Side-chain swaps in a minibinder against a staphylococcal TetR-like protein

The surface covered by this binder consisted of two helical stretches and the loop between them, with hydrophobic side chains lying among charged ones. It belonged to a TetR-like C-terminal domain-containing protein from Staphylococcus. The structures and binding effects described here came from a structure prediction model, so they are presumably reasonable guesses, but none was measured.

Target sequence: DFAKIFSEKILKNIILNIQKDIDFYLVIFKLDRKSHLEDKISELMYANIAKNLGNKQNISGIPIDYFHSYVSGAAISFIKHWVQDNNRMEPDMVADYLFKIIFNGPLRLIANEPYQ

Starting binder, 66 residues: SNVDVEKLTEGELKAYLMRLAIEALRLEALVKQAAADGDDDLEAEVESQMNDVYQQIPKVFDTYFQ

The predicted pose of the binder on its target:
Amino acid sequence: DFAKIFSEKILKNIILNIQKDIDFYLVIFKLDRKSHLEDKISELMYANIAKNLGNKQNISGIPIDYFHSYVSGAAISFIKHWVQDNNRMEPDMVADYLFKIIFNGPLRLIANEPYQ
Amino acid sequence: SNVDVEKLTEGELKAYLMRLAIEALRLEALVKQAAADGDDDLEAEVESQMNDVYQQIPKVFDTYFQ
């Protein structure tokens, strides 16, 4: 419950900040994988995960480095796709879809078994 | 570059970072064209220029987003 609200706010904030300056981010995201932007987004997400969990080294038995790598990679890839889409959907919708996938996991959505 | 990024305003930093990014993309396209043409000397020269631009980006980026 707390994690849901906190994660939704973080994702929405990132997306809104990118929307404010979309032409700038479009250029930056076109740079090779080594652009500093993806690292900054990943670091922001790590900081917010760590803040929410204190100094714990795992989440339900999953080492935090692996957990962070998965979640940030998925979010960055999703946001990058949105930025580069010729028909960009609205920021609120993008945030809602990304959260929906993260919250349910892709398999539950494919099976049409989302959590309520 | 001889630009002192610490003396730039937020707007100047953003413009400078944008210019560096656009130049890096332009040079990347030239590297690919030189490779396709088989022009090894040009490819090496443009790749060196591209790498120099990419090396400048992290400092400008960190200054802008700090």

All swaps were in the binder. Each design was built from and compared with the reference, meaning the best design so far, initially the starting binder.

1. A21I was predicted to impair binding. Alanine on the binder's first helix had rested against target L31, and with isoleucine the model found no reliable placement. The branched side chain may have been too bulky there.

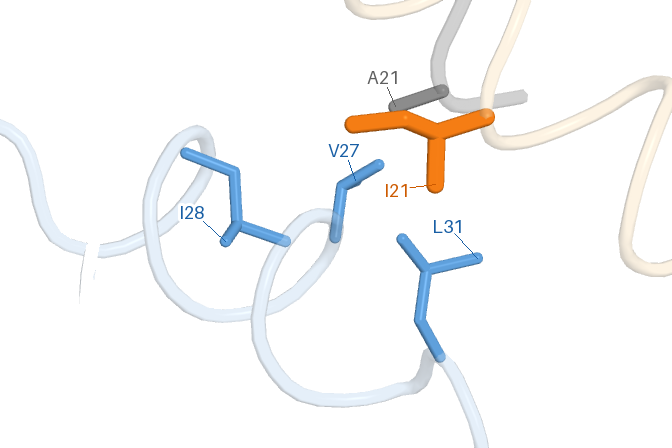
A21I beside target V27, I28 and L31, with the old side chain gray, the new one orange and target residues blue. Each close-up shows one of several predicted models, with close polar atoms joined by dashes; the text goes by what most predictions agree on, which may be fewer bonds.

2. K14S+A21S+P58R had a strongly negative predicted effect. Binder K14 had formed a salt bridge with target D21 and touched F24, while binder A21 and P58 had met target L31 and H36, respectively. The new complex was too uncertain to show which change mattered.

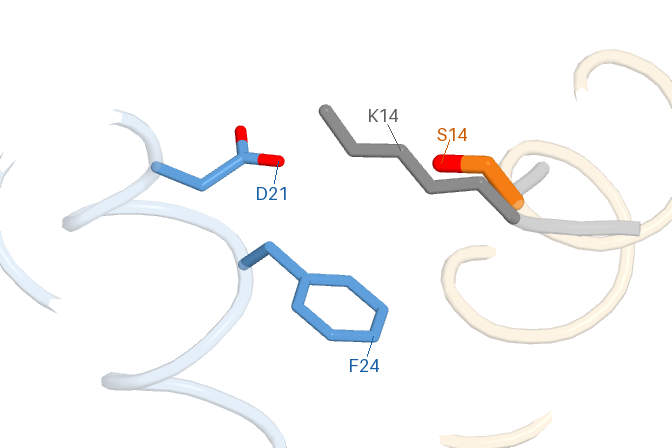
K14S near target D21 and F24, with the variant laid onto the earlier design's pose.

3. P58D left predicted binding essentially unchanged. Aspartate on the second helix lay against target H36, just as proline had, and small contact changes elsewhere brought no net benefit. Proline stayed.

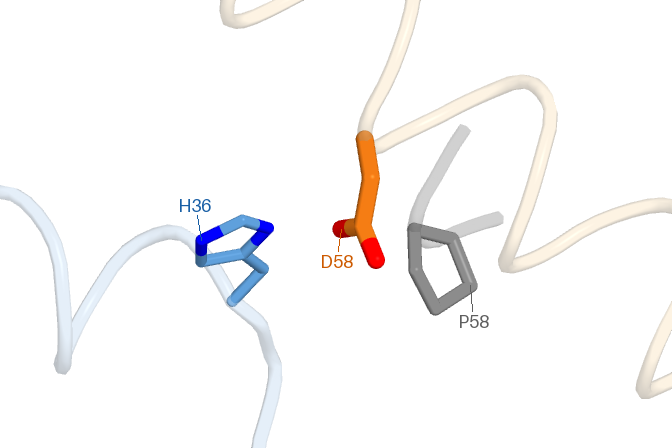
P58D next to target H36.

4. L17I+P58N+F61I was predicted to improve binding and became the reference. Binder I17 kept the contact with target F24 and added I28. Binder N58 hydrogen-bonded to the backbone of target H36, something proline's side chain cannot do. Binder I61 retained target H36 and L37 and exchanged K40 for I28. Better hydrophobic fit and the new bond were both plausible contributors, but no swap could be credited alone.

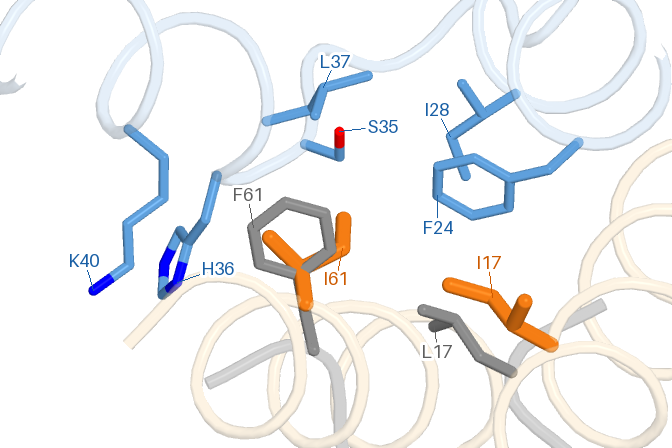
F61I and L17I among target F24, I28, H36, L37 and K40.

5. With K14M+K32H+I61Y, the predicted effect was strongly negative, and the binder could not be placed reliably. The swaps removed the lysines that had paired with target D21 and D32, and put a large ring where isoleucine had met target I28, H36 and L37. Lost charge pairs or crowding could have been responsible.

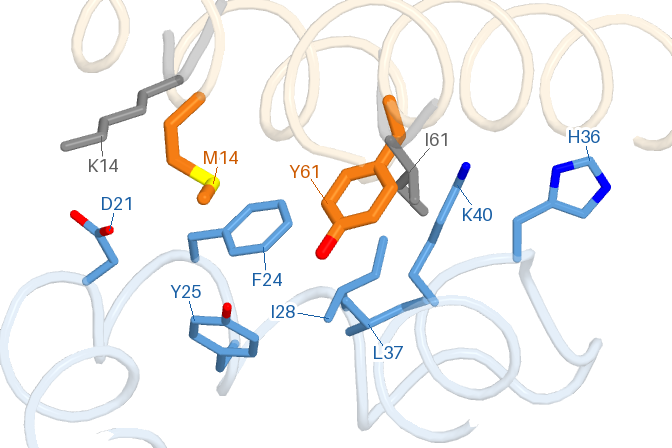
I61Y and K14M near target D21, I28, H36 and L37, with the variant laid onto the earlier design's pose.

6. M18I+E28N+D62Y was predicted to impair binding severely. In the reference, binder M18 touched target V27, binder E28 hydrogen-bonded to the backbone of target D32, and binder D62 bonded with target H36 and K40. Tyrosine could not have kept the K40 salt bridge, but without a trustworthy pose the cause remained open.

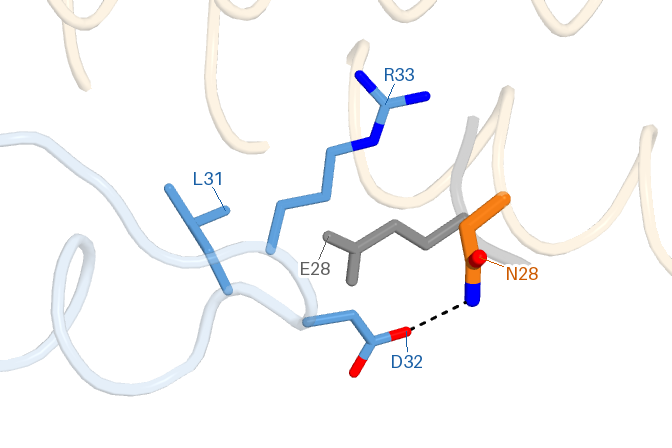
E28N beside target L31, D32 and R33.

7. Y54M had a neutral predicted effect and was not kept. Methionine preserved the contacts with target L31 and R33 and added S35, but lost tyrosine's hydrogen bond to the R33 backbone. Added packing may have offset the missing bond.

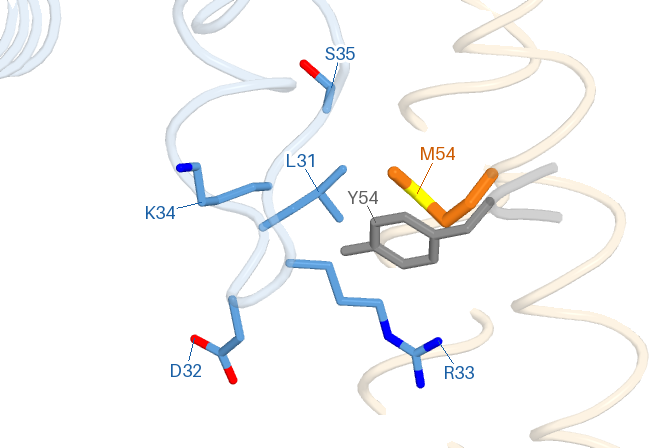
Y54M along the target loop from L31 to S35.

8. For I61R, the predicted effect was strongly negative. Isoleucine had sat against target I28, H36 and L37, whereas arginine gave no dependable pose. A long, charged side chain probably suited this largely hydrophobic spot poorly.

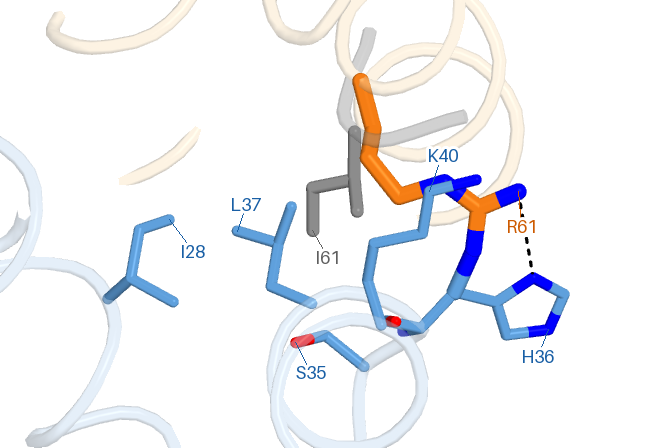
I61R near target I28, H36, L37 and K40.

9. L25V+Y54G+I61F was predicted to impair binding greatly, leaving the placement uncertain. Binder L25 had only grazed target K30, but glycine removed the whole side chain that had met target L31 and R33, and it also tends to destabilize helices. Phenylalanine at 61 had been accommodated in the starting binder, so its return was not an obvious explanation by itself.

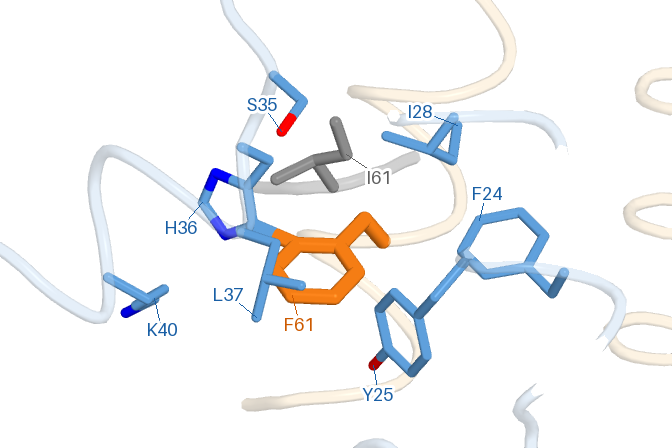
I61F near target F24, I28, H36 and L37.

10. I17A had a positive predicted effect and was carried forward. Alanine still touched target F24, though no longer I28, while binder M18 gained contact with target F24 and binder A21 with target L31. The smaller side chain may have let the first helix settle more comfortably.

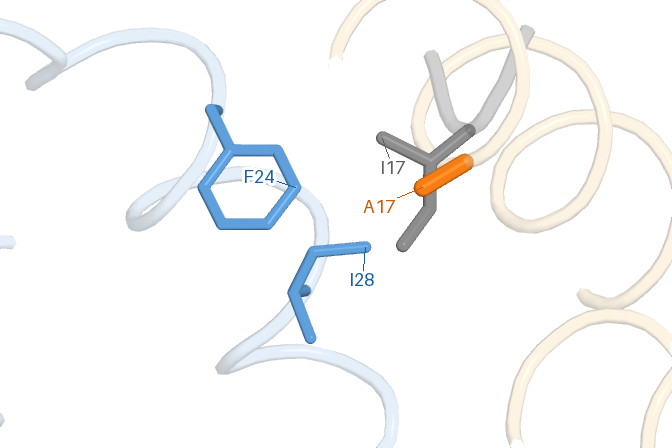
I17A facing target F24 and I28.

11. Y64D was predicted to improve binding greatly and became the reference. Tyrosine had only brushed target D21 and Y25. The pose now shifted, and binder D64 lay against target K20, D21 and Y25, with a hydrogen bond to Y25 and a backbone hydrogen bond with K20. Binder A21 also gained target F24 and V27. The improved fit apparently outweighed both the lost salt bridge from binder K14 and the nearby negative charge of target D21.

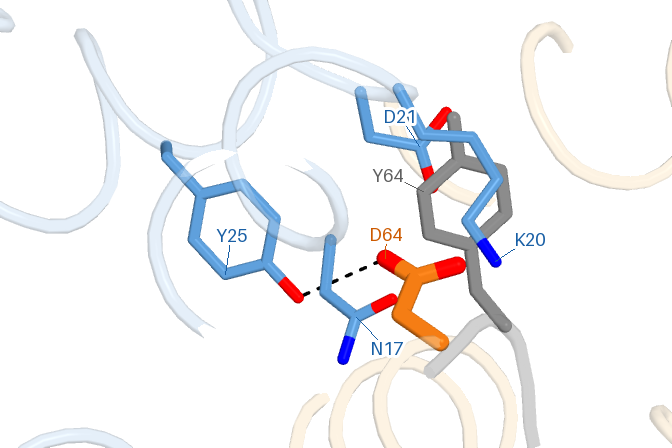
Y64D among target N17, K20, D21 and Y25, with the old binder laid onto the new pose.

12. The predicted effect of K14R+A24V+Y54E was negative. Binder R14 and E54 formed salt bridges with target D21 and R33, respectively, and binder V24 kept alanine's contact with target L31. However, tyrosine's loop packing and hydrogen bond disappeared, as did the bond from binder N58 to the target H36 backbone. Exposed salt bridges may have been poor compensation.

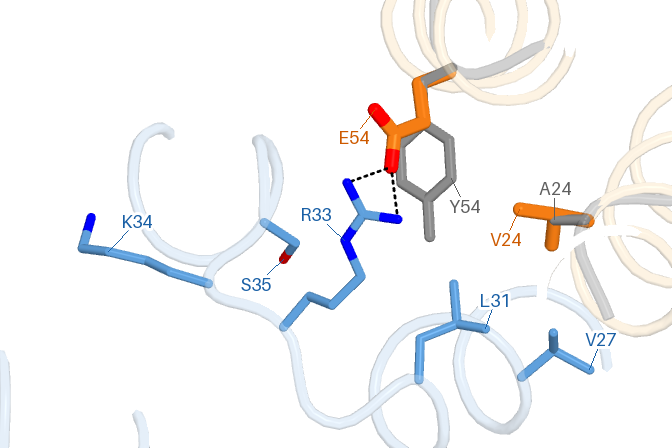
Y54E and A24V near target V27, L31, R33 and S35.

13. I61G was predicted to impair binding sharply. In the shifted pose, isoleucine had nestled against target F24, Y25 and L37, while glycine only skimmed the last two. The swap probably left a hydrophobic gap and may also have loosened the helix.

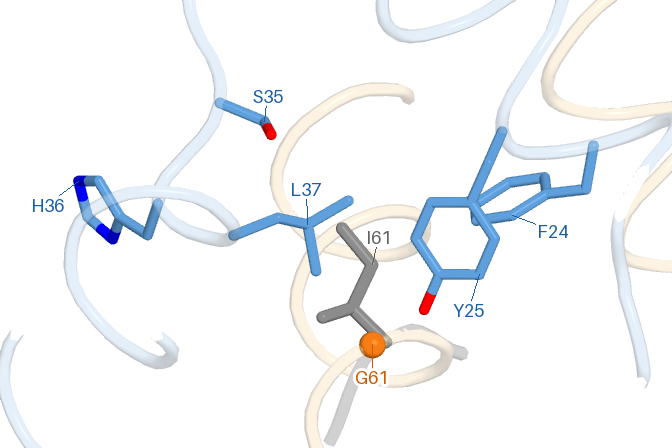
I61G facing target F24, Y25 and L37.

14. K14Y+A17E+V60Y produced a strongly negative predicted effect. Binder Y14 and Y60 gained hydrogen bonds to target D23 and D21, respectively, but binder E17 brought extra bulk to target F24 and a like charge close to D21. Binder I57 lost target F24, and binder D64 lost its backbone bond with target K20. Crowding and repulsion were plausible causes, though the swaps were not separated.

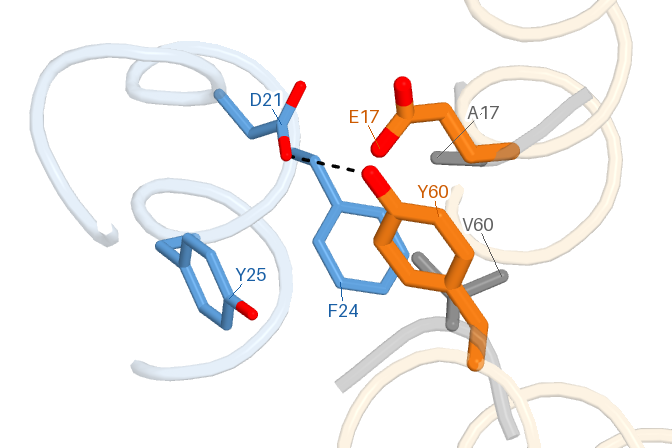
V60Y and A17E around target D21, F24 and Y25.

15. With V60R, predicted binding stayed about level, so valine remained. Arginine kept the contact with target F24 and added a salt bridge to D21. Meanwhile, binder I57 lost target F24 and binder D64 lost its backbone bond with target K20, perhaps cancelling the gain.

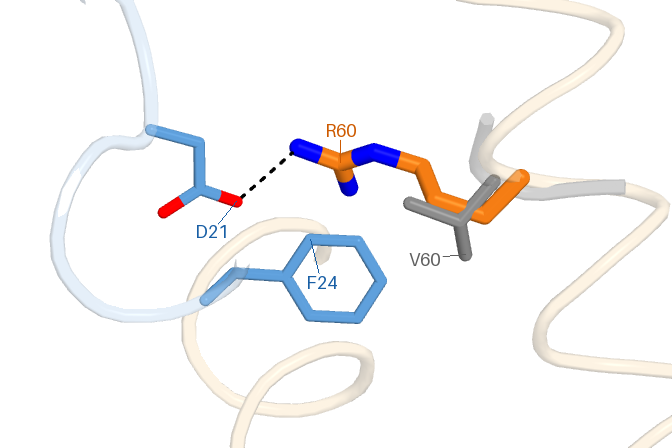
V60R beside target D21 and F24.

16. Restoring the original leucine through A17L was predicted to impair binding heavily. Leucine touched target F24 as alanine had, but binder I57 and V60 both lost that ring. Together with design 10, this suggested that a small residue at 17 left room for the second helix to reach it.

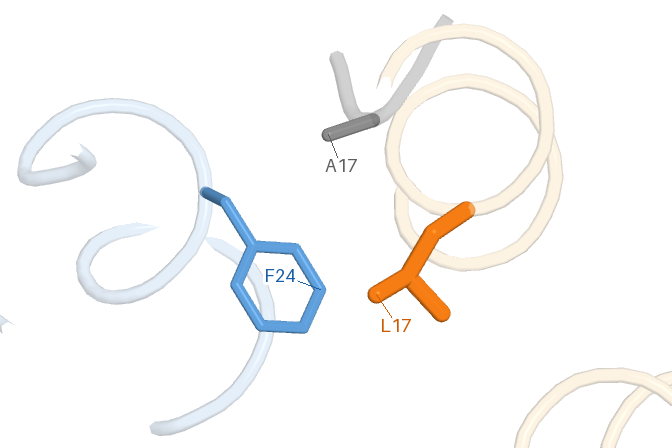
A17L against target F24.

17. D64N made no appreciable difference to predicted binding and was not adopted. Asparagine kept the hydrogen bond to target Y25, added one to D21, and made its backbone bond with target N17 instead of K20. A short polar side chain therefore seemed more important here than a negative charge.

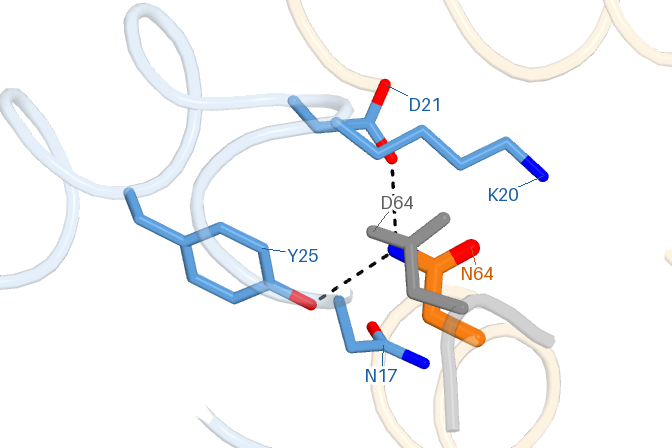
D64N among target N17, K20, D21 and Y25.

18. For L25F+I61L+D64E, the predicted effect was strongly negative. Binder F25 kept target L31 but lost V27, and binder L61 retained isoleucine's partners and added target H36. The longer E64 still bonded to target Y25 but no longer rested on K20, and binder I57 lost target F24. These modest changes did not clearly explain so large a drop.

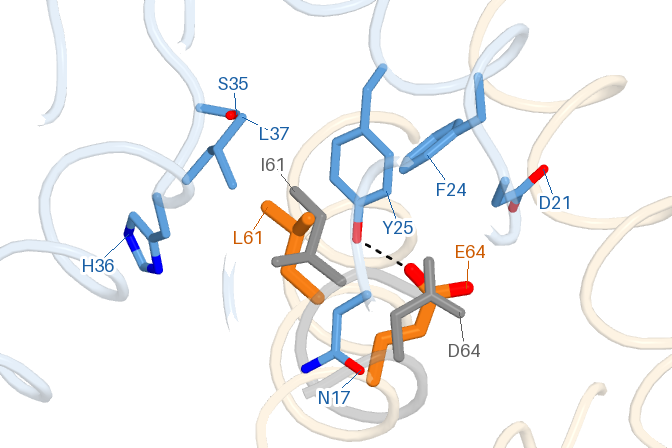
I61L and D64E near target N17, D21, F24, Y25, H36 and L37.

The best overall was design 11, which differed from the start by L17A+P58N+F61I+Y64D and was predicted to bind far better, with a confidently modelled interface.

Final binder: SNVDVEKLTEGELKAYAMRLAIEALRLEALVKQAAADGDDDLEAEVESQMNDVYQQINKVIDTDFQ

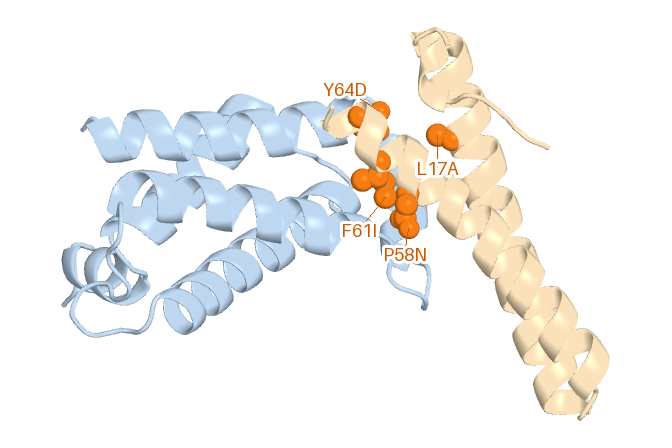
The whole final complex, with the target pale blue, the binder pale orange and side chains that differ from the start as orange spheres.

Taken together, the predictions favored a close hydrophobic fit around target F24, with small binder residues at 17 and 21 and aliphatic ones at 57 and 61. Isoleucine served well at 61, reaching target F24, Y25 and L37. At binder position 64, they favored a short polar side chain, aspartate or asparagine, able to hydrogen-bond to target Y25. Next to it, binder F65 lay in a patch including target I14, I18, L37 and L44, though it was never varied.

Along the target loop, binder A24 and L25 covered target L31, and position 54 accepted tyrosine or methionine against target R33 and S35. Binder N58 and D62 supplied hydrogen bonds to target H36, while binder K32 and E47 paired with target D32 and R33. Most of these roles rested on modelled contacts rather than single swaps.

The predictions argued against bulk at binder positions 17 and 21, against glycine or arginine at 61, and against adding salt bridges or hydrogen bonds at the expense of the existing fit.